Minibinder design against a Bacteroidota NusG-like protein

The target is a NusG-like N-terminal domain-containing protein from Bacteroidota, or possibly one domain of it.

Target sequence: MNHKWFALYTKSRTEKKVYTELVEKGITTYLPLEKKLKQWSDRKKWVEEPFIRSYIFVNIDVSNMDQALNTPGVVKVVRFEGKPAPVQEKQIDIIKSILNSKEEYEVCSETFAPGEKVRVEEGLLKGLEGELVYHLNKYKVLVRIESINQNILIRINPSNLKKV

Starting binder, 72 residues: QLSEAELVKSFAKQFNGTMDYIKENQGLSDEDKIMLKFLIANLKNLLEQSKDPKTRAKYEKYLKQAREALAQ

The predicted pose of the binder on its target:
Amino acid sequence: MNHKWFALYTKSRTEKKVYTELVEKGITTYLPLEKKLKQWSDRKKWVEEPFIRSYIFVNIDVSNMDQALNTPGVVKVVRFEGKPAPVQEKQIDIIKSILNSKEEYEVCSETFAPGEKVRVEEGLLKGLEGELVYHLNKYKVLVRIESINQNILIRINPSNLKKV
Amino acid sequence: QLSEAELVKSFAKQFNGTMDYIKENQGLSDEDKIMLKFLIANLKNLLEQSKDPKTRAKYEKYLKQAREALAQ
Repeated sequence: MNHKWFALYTKSRTEKKVYTELVEKGITTYLPLEKKLKQWSDRKKWVEEPFIRSYIFVNIDVSNMDQALNTPGVVKVVRFEGKPAPVQEKQIDIIKSILNSKEEYEVCSETFAPGEKVRVEEGLLKGLEGELVYHLNKYKVLVRIESINQNILIRINPSNLKKV
Repeated sequence: QLSEAELVKSFAKQFNGTMDYIKENQGLSDEDKIMLKFLIANLKNLLEQSKDPKTRAKYEKYLKQAREALAQ
């Protein structure tokens, strides 16, 4: 059996439900969640929200893809040239590392020209490679997740970067 | 991917935003100097890869601007 990561596109606001159903089917599933402090009436509450909206990752053999696709809320699997497009394991690991870091980050689908290729030399993201860009009044490291046409922008002090 | 013309437009938006931000800081911070050095390096790489004379002229203009900002 040849298990690979794939990205599934889900209906908006169904990511957690899709996660639960995929796991109940015995499908290895990763839904990146970020913790946010939300105002709730007269108090604040920590909630977990999808880091990348409408996307969820499954680790399966392609022969089992129909089981994932038949899950309510799943719209499609991301494809390249008509075939399900694998997501590199290291991209999954990068997402996990970013979410476990204390760095300020955001997700967007904005198109960026190539920035200078850099590597993070210090901190919890040491070894992370990306492109140095300027975005929304801040210097940021751009990490592209091309399979889902999404970018992660991470606010890192440029003094902690080395040219690659 | 993006055409060379589209790349220049996208780069110009980021470059001009950066230069405006640096101008607004009322001085050149250490972070601004580091960013300018990275912009200069990126522009040199873009010049080496670009073959269109009009695109090259635009990158050379940006390179001059970044060097002048760093020299202040």

The site lies toward the target's C-terminus. Strands supply V118, L132 to H135, Y139 and L161 to K163, while loops supply E110 to E116 and N157 to S159. All structures and binding effects here are computational predictions, with no experimental measurements behind them. Each trial makes swaps in the binder and is compared with the parent sequence, the best design up to that point.

Trial 1. Q14I and T18V, both in helix 1, score below the parent sequence and are dropped. They replace polar side chains with branched hydrophobic ones. Neither the starting binder nor the variant can be placed reliably on the target, so contacts offer no explanation.

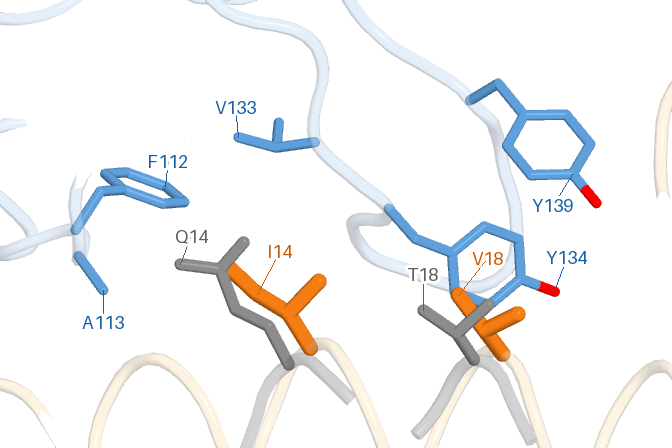
Binder swaps Q14I and T18V with target F112, V133, Y134 and Y139, showing old side chains in gray, new ones in orange and target residues in blue. Here and below, any dashes link polar atoms that lie close in one sampled model; the text follows the consensus of the predictions, so the two can differ.

Trial 2. With A41V and N42Q in helix 2, the design scores below the parent sequence, which stands. Both side chains grow while keeping their chemical character. The binding mode remains uncertain, and so does the reason for the loss.

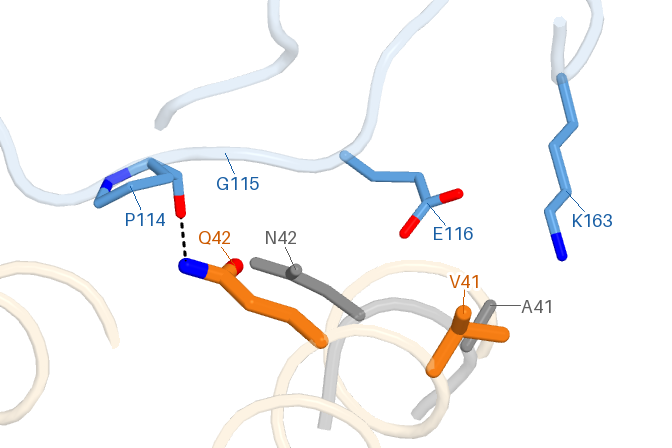
Binder swaps A41V and N42Q with target P114, G115, E116 and K163.

Trial 3. Pairing Q14R with F38L scores below the parent sequence, and neither is kept. Helix 1 gains a positive charge and helix 2 loses an aromatic ring, but there is still no dependable complex to interpret.

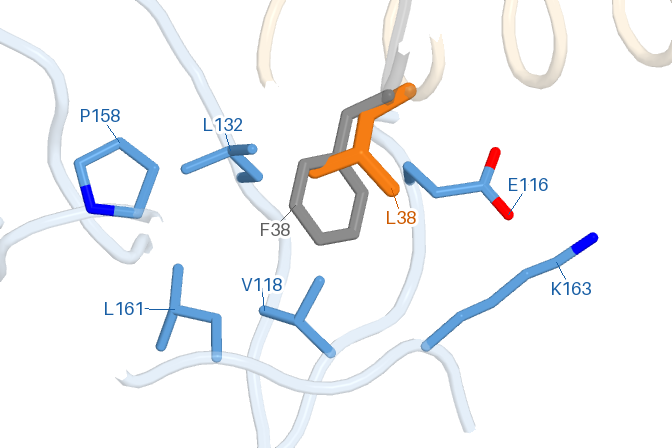
Binder swap F38L with target V118, L132, L161 and K163.

Trial 4. T18M, L28P and F38Y together score above the parent sequence and are carried forward. A defined interface now appears. Binder M18 rests against target Y134 and Y139, whose rings suit its flexible, sulfur-containing side chain. Binder Y38 lies against target E116, V118, L132 and K163 and hydrogen-bonds to the L161 backbone. P28, in a binder loop, makes no lasting contact. This trial cannot divide the credit among the swaps.

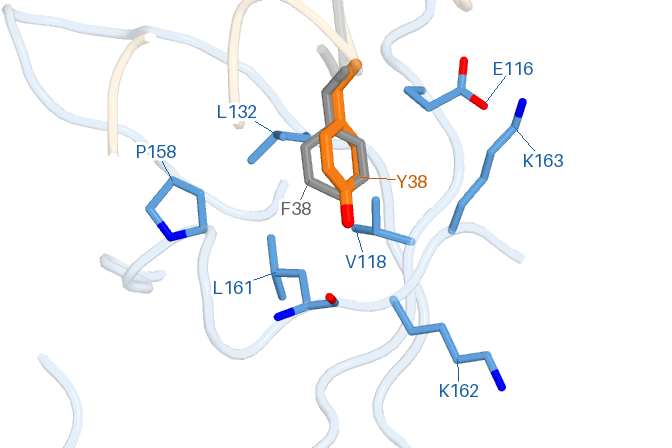
Binder swap F38Y with target E116, V118, L132, L161 and K163.

Trial 5. S10L, in helix 1, scores above the parent sequence and is kept. The serine hydrogen-bonds to the backbone of target T111 and A113 and touches F112 and A113. Leucine gives up those bonds and leans on T111 and A113. The contacts alone do not explain the gain, though nonpolar packing or leucine's stronger preference for helices may contribute.

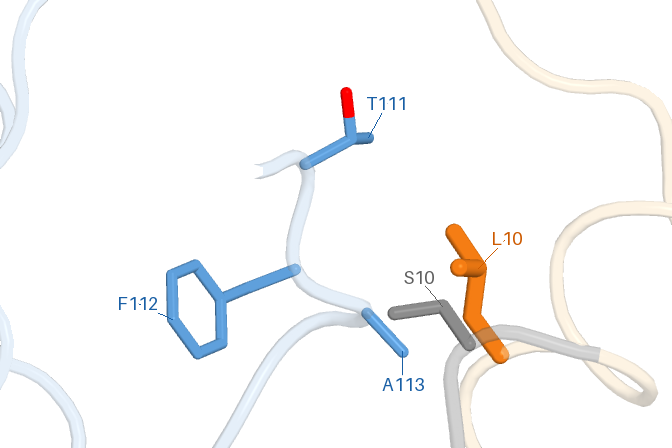
Binder swap S10L with target T111, F112 and A113.

Trial 6. On its own, Q14I scores far below the parent sequence and is discarded. Binder Q14 sits against target V133 and Y134 and hydrogen-bonds to the Y134 backbone. With isoleucine, the binder loses its defined placement. The position probably needs a long side chain with a polar tip, and isoleucine is nonpolar and bulky close to the helix.

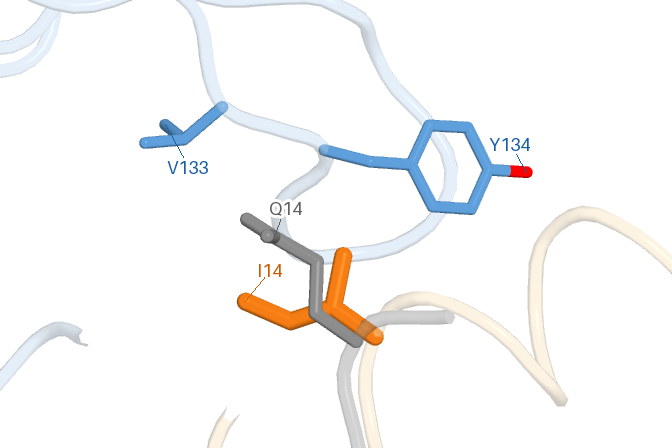
Binder swap Q14I with target V133 and Y134.

Trial 7. The combination of Y38E and N42Q scores far below the parent sequence and is rejected. No reliable complex remains. Glutamate replaces the ring covering target V118 and L132 with a charge that is probably costly to bury. Binder N42 hydrogen-bonds to the target P114 backbone and fits against G115 and E116, a geometry the longer glutamine may miss. Either swap could be responsible.

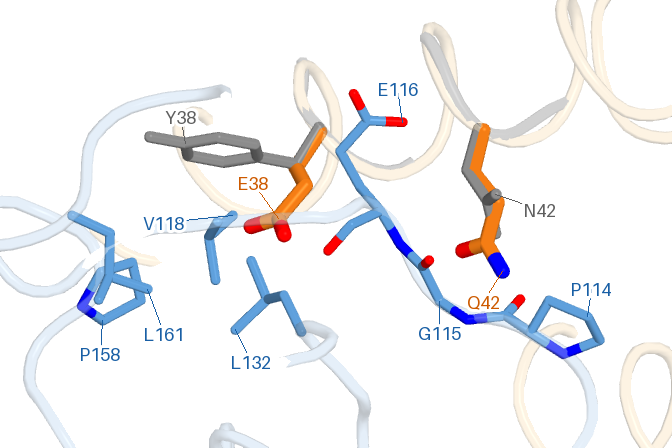
Binder swaps Y38E and N42Q, overlaid on the parent's pose, with target P114, E116, V118 and L132.

Trial 8. Reverting two positions with L10S and M18T scores far below the parent sequence, so L10 and M18 stay. The leucine contacts target T111 and A113, the methionine contacts Y134 and Y139, and the variant has no clear binding mode. It differs from the well-placed trial 4 design only at position 18, which singles out methionine as important. Threonine is probably too short to cover the tyrosines.

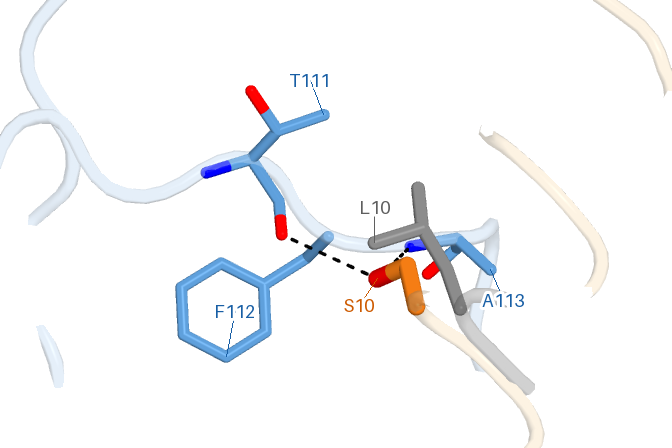
Binder swap L10S with target T111, F112 and A113.

Trial 9. L7M with A41G scores about level with the parent sequence and is not adopted. In helix 1, methionine rests on target P114 just as leucine does. Binder A41 only grazes target E116 and K163, and glycine still brushes E116. Little changes at the interface, consistent with the result.

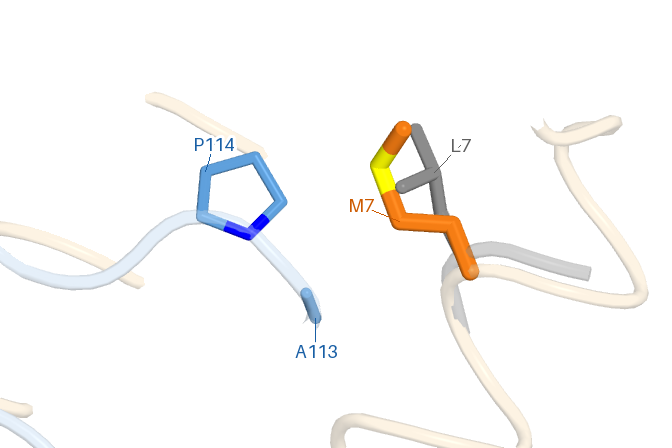
Binder swap L7M with target A113 and P114.

Trial 10. Swapping E31R and D32M into helix 2 scores far below the parent sequence, and both are dropped. Binder E31 lies against target Y139 and P158, while binder D32 hydrogen-bonds to Y139. The variant cannot be positioned with confidence. Methionine may forfeit that bond and arginine may fit poorly, but their effects are not separated.

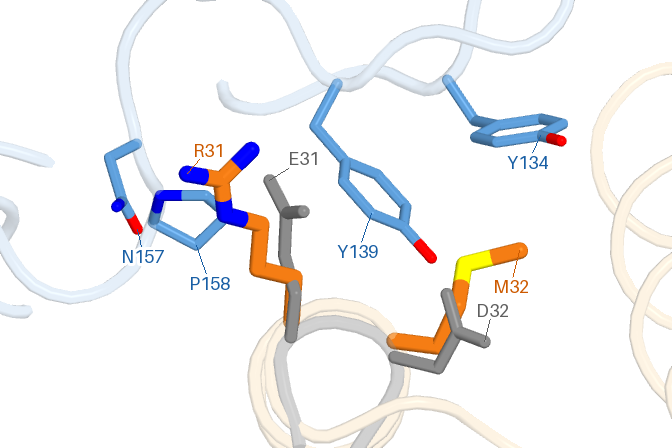
Binder swaps E31R and D32M, overlaid on the parent's pose, with target Y134, Y139, N157 and P158.

Trial 11. L7W, Y21W and A41L score far below the parent sequence, which is retained. In the parent, binder L7 contacts target P114, binder Y21 in helix 1 skims Y134, and binder A41 just reaches E116 and K163. All three swaps add bulk at the interface, so crowding is plausible, though the variant's placement is too uncertain to locate a clash.

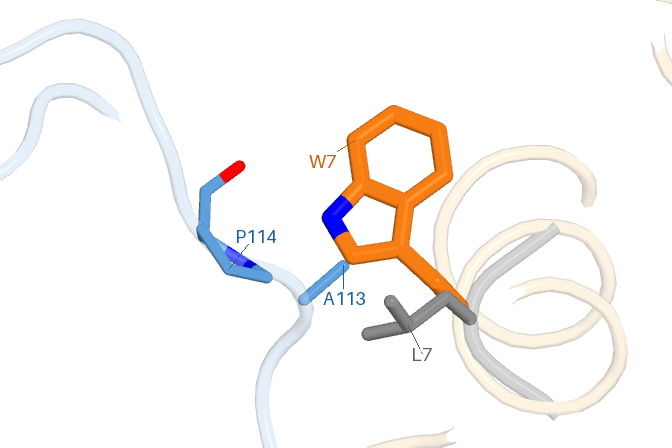
Binder swap L7W with target A113 and P114.

Trial 12. A variant carrying F11L and N42S scores far below the parent sequence and is set aside. Its binding mode is unresolved. Binder F11, in helix 1, hardly meets target A113, whereas binder N42 bonds to the P114 backbone and, through its own backbone, to E116. Serine may fall short of P114, although losing the phenylalanine could also disturb the binder's own packing.

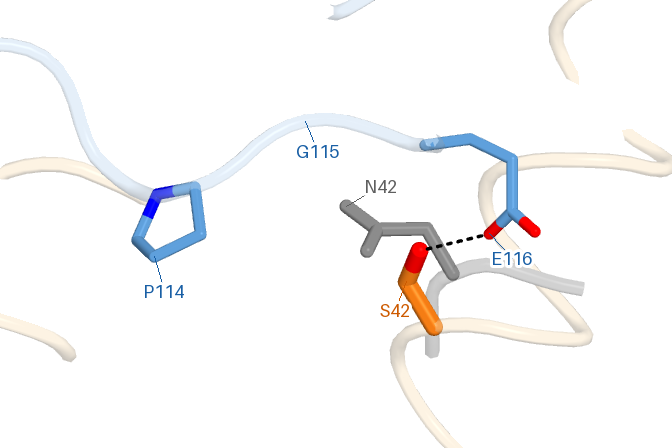
Binder swap N42S with target P114, G115 and E116.

Trial 13. Together, L10V, M35I and Y38K score far below the parent sequence, and none is kept. The defined interface is lost. Binder L10 normally meets target T111 and A113, and binder M35 reaches from helix 2 to L132, V133 and Y139. Their beta-branched replacements have less reach, while lysine brings a charge to the ring's place over target V118 and L132. Any of these could weaken the hydrophobic packing.

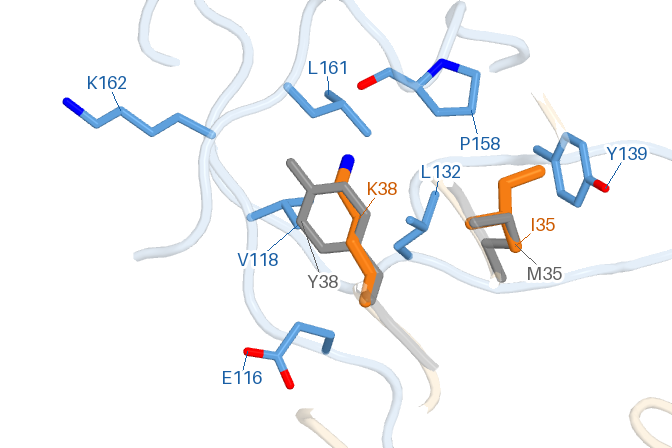
Binder swaps Y38K and M35I, overlaid on the parent's pose, with target V118, L132, Y139 and L161.

Trial 14. Q14R plus A41S scores above the parent sequence, and both are carried forward. Arginine trades glutamine's contacts with target V133 and Y134 for a salt bridge to E110 and packing against F112. Serine turns alanine's faint contacts into hydrogen bonds with target E116 and K163, adding little bulk. Either or both may account for the gain. Q14R also appears in the lower-scoring trial 3, but there it comes with F38L in a binder lacking M18.

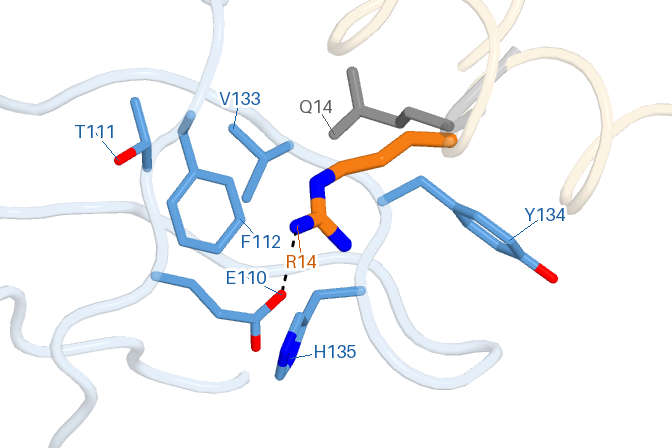
Binder swap Q14R with target E110, F112, V133 and Y134.

Trial 15. With F11Y and E31R, the design scores far below the parent sequence and is discarded. No dependable pose survives. Tyrosine adds a hydroxyl to a ring that only brushes target A113, and arginine replaces the glutamate lying against target Y139 and P158. E31R is shared with trial 10, which makes it suspect, but both trials include another swap that could cause the loss.

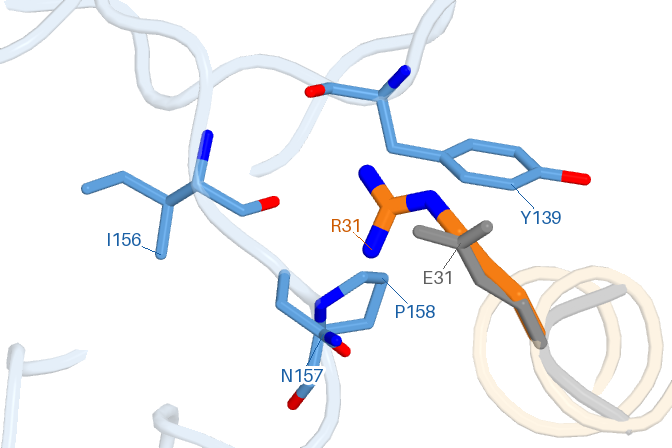
Binder swap E31R, overlaid on the parent's pose, with target Y139, N157 and P158.

Trial 16. L7Q and E31K score roughly the same as the parent sequence, which stays. Glutamine settles against target P114, which the parent's L7 now only grazes, and binder loop residue L2 gains contact with target T111. Lysine loses glutamate's packing and lightly touches target Y139 and N157. A positive charge at binder position 31 is thus tolerated here, so charge alone is unlikely to explain the E31R results.

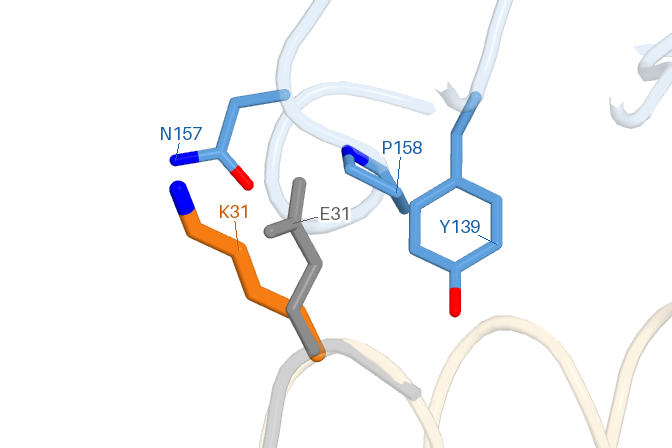
Binder swap E31K with target Y139, N157 and P158.

Trial 17. L7T combined with Y38F scores above the parent sequence, and both are kept. Threonine, like leucine, only skims target A113 and P114, while binder L2 again picks up T111. Phenylalanine loses the hydrogen bond to the target L161 backbone but keeps its packing against E116, V118, L132 and K163, extending it to L161 and K162. The ring therefore seems to matter more than the hydroxyl, although neither swap is tested alone.

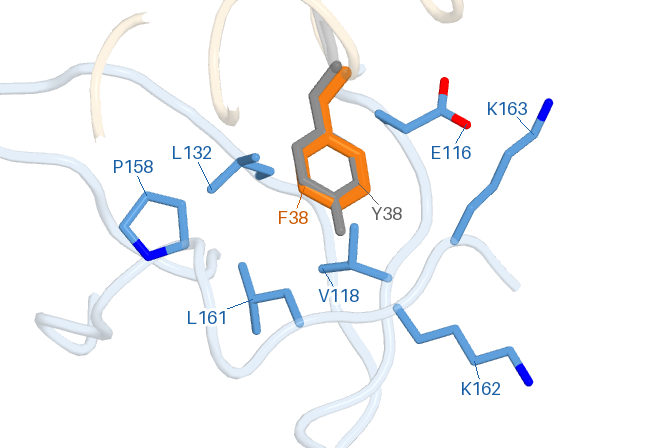
Binder swap Y38F with target E116, V118, L132, L161, K162 and K163.

The trial 17 design is the best overall, scoring far above the start with a confidently predicted interface. It carries L7T, S10L, Q14R, T18M, L28P and A41S, with position 38 back at its original phenylalanine.

Final binder: QLSEAETVKLFAKRFNGMMDYIKENQGPSDEDKIMLKFLISNLKNLLEQSKDPKTRAKYEKYLKQAREALAQ

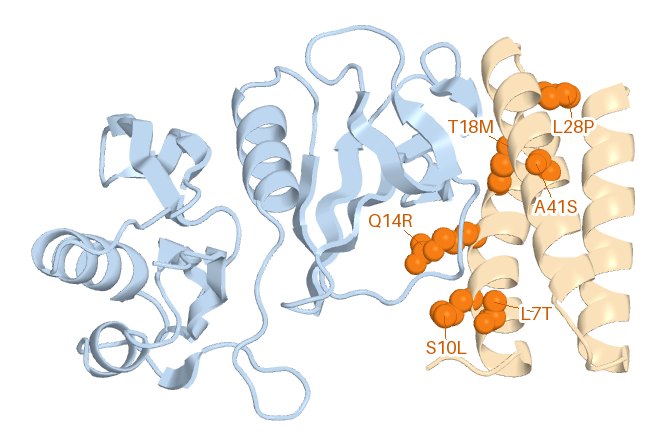
The whole final complex, with the target in pale blue, the binder in pale orange and side chains that differ from the start as orange spheres.

The predictions favor a binder that covers the target's strands with hydrophobic side chains: methionine at 18 against target Y134 and Y139, methionine at 35 against L132, V133 and Y139, and an aromatic ring at 38 over V118 and L132. On the flanking loops, binder L10 meets target T111, and binder I34, never varied, meets P158 and S159. Among these, only the benefits of M18 and L10 are isolated.

Around that center, the predictions favor polar groups of suitable reach. These are binder R14 toward target E110, binder D32 toward Y139, a small S41 toward E116 and K163, and N42 against the target's P114 backbone. Binder position 7 accepts several medium-sized side chains, and position 31 accommodates glutamate or lysine.

The predictions disfavor isoleucine at 14 and threonine at 18 most clearly. On the weaker evidence of combined swaps, they also argue against a charge at 38, arginine at 31, tryptophan at 7 or 21, larger hydrophobic residues at 41, and replacing binder F11, D32, M35 or N42.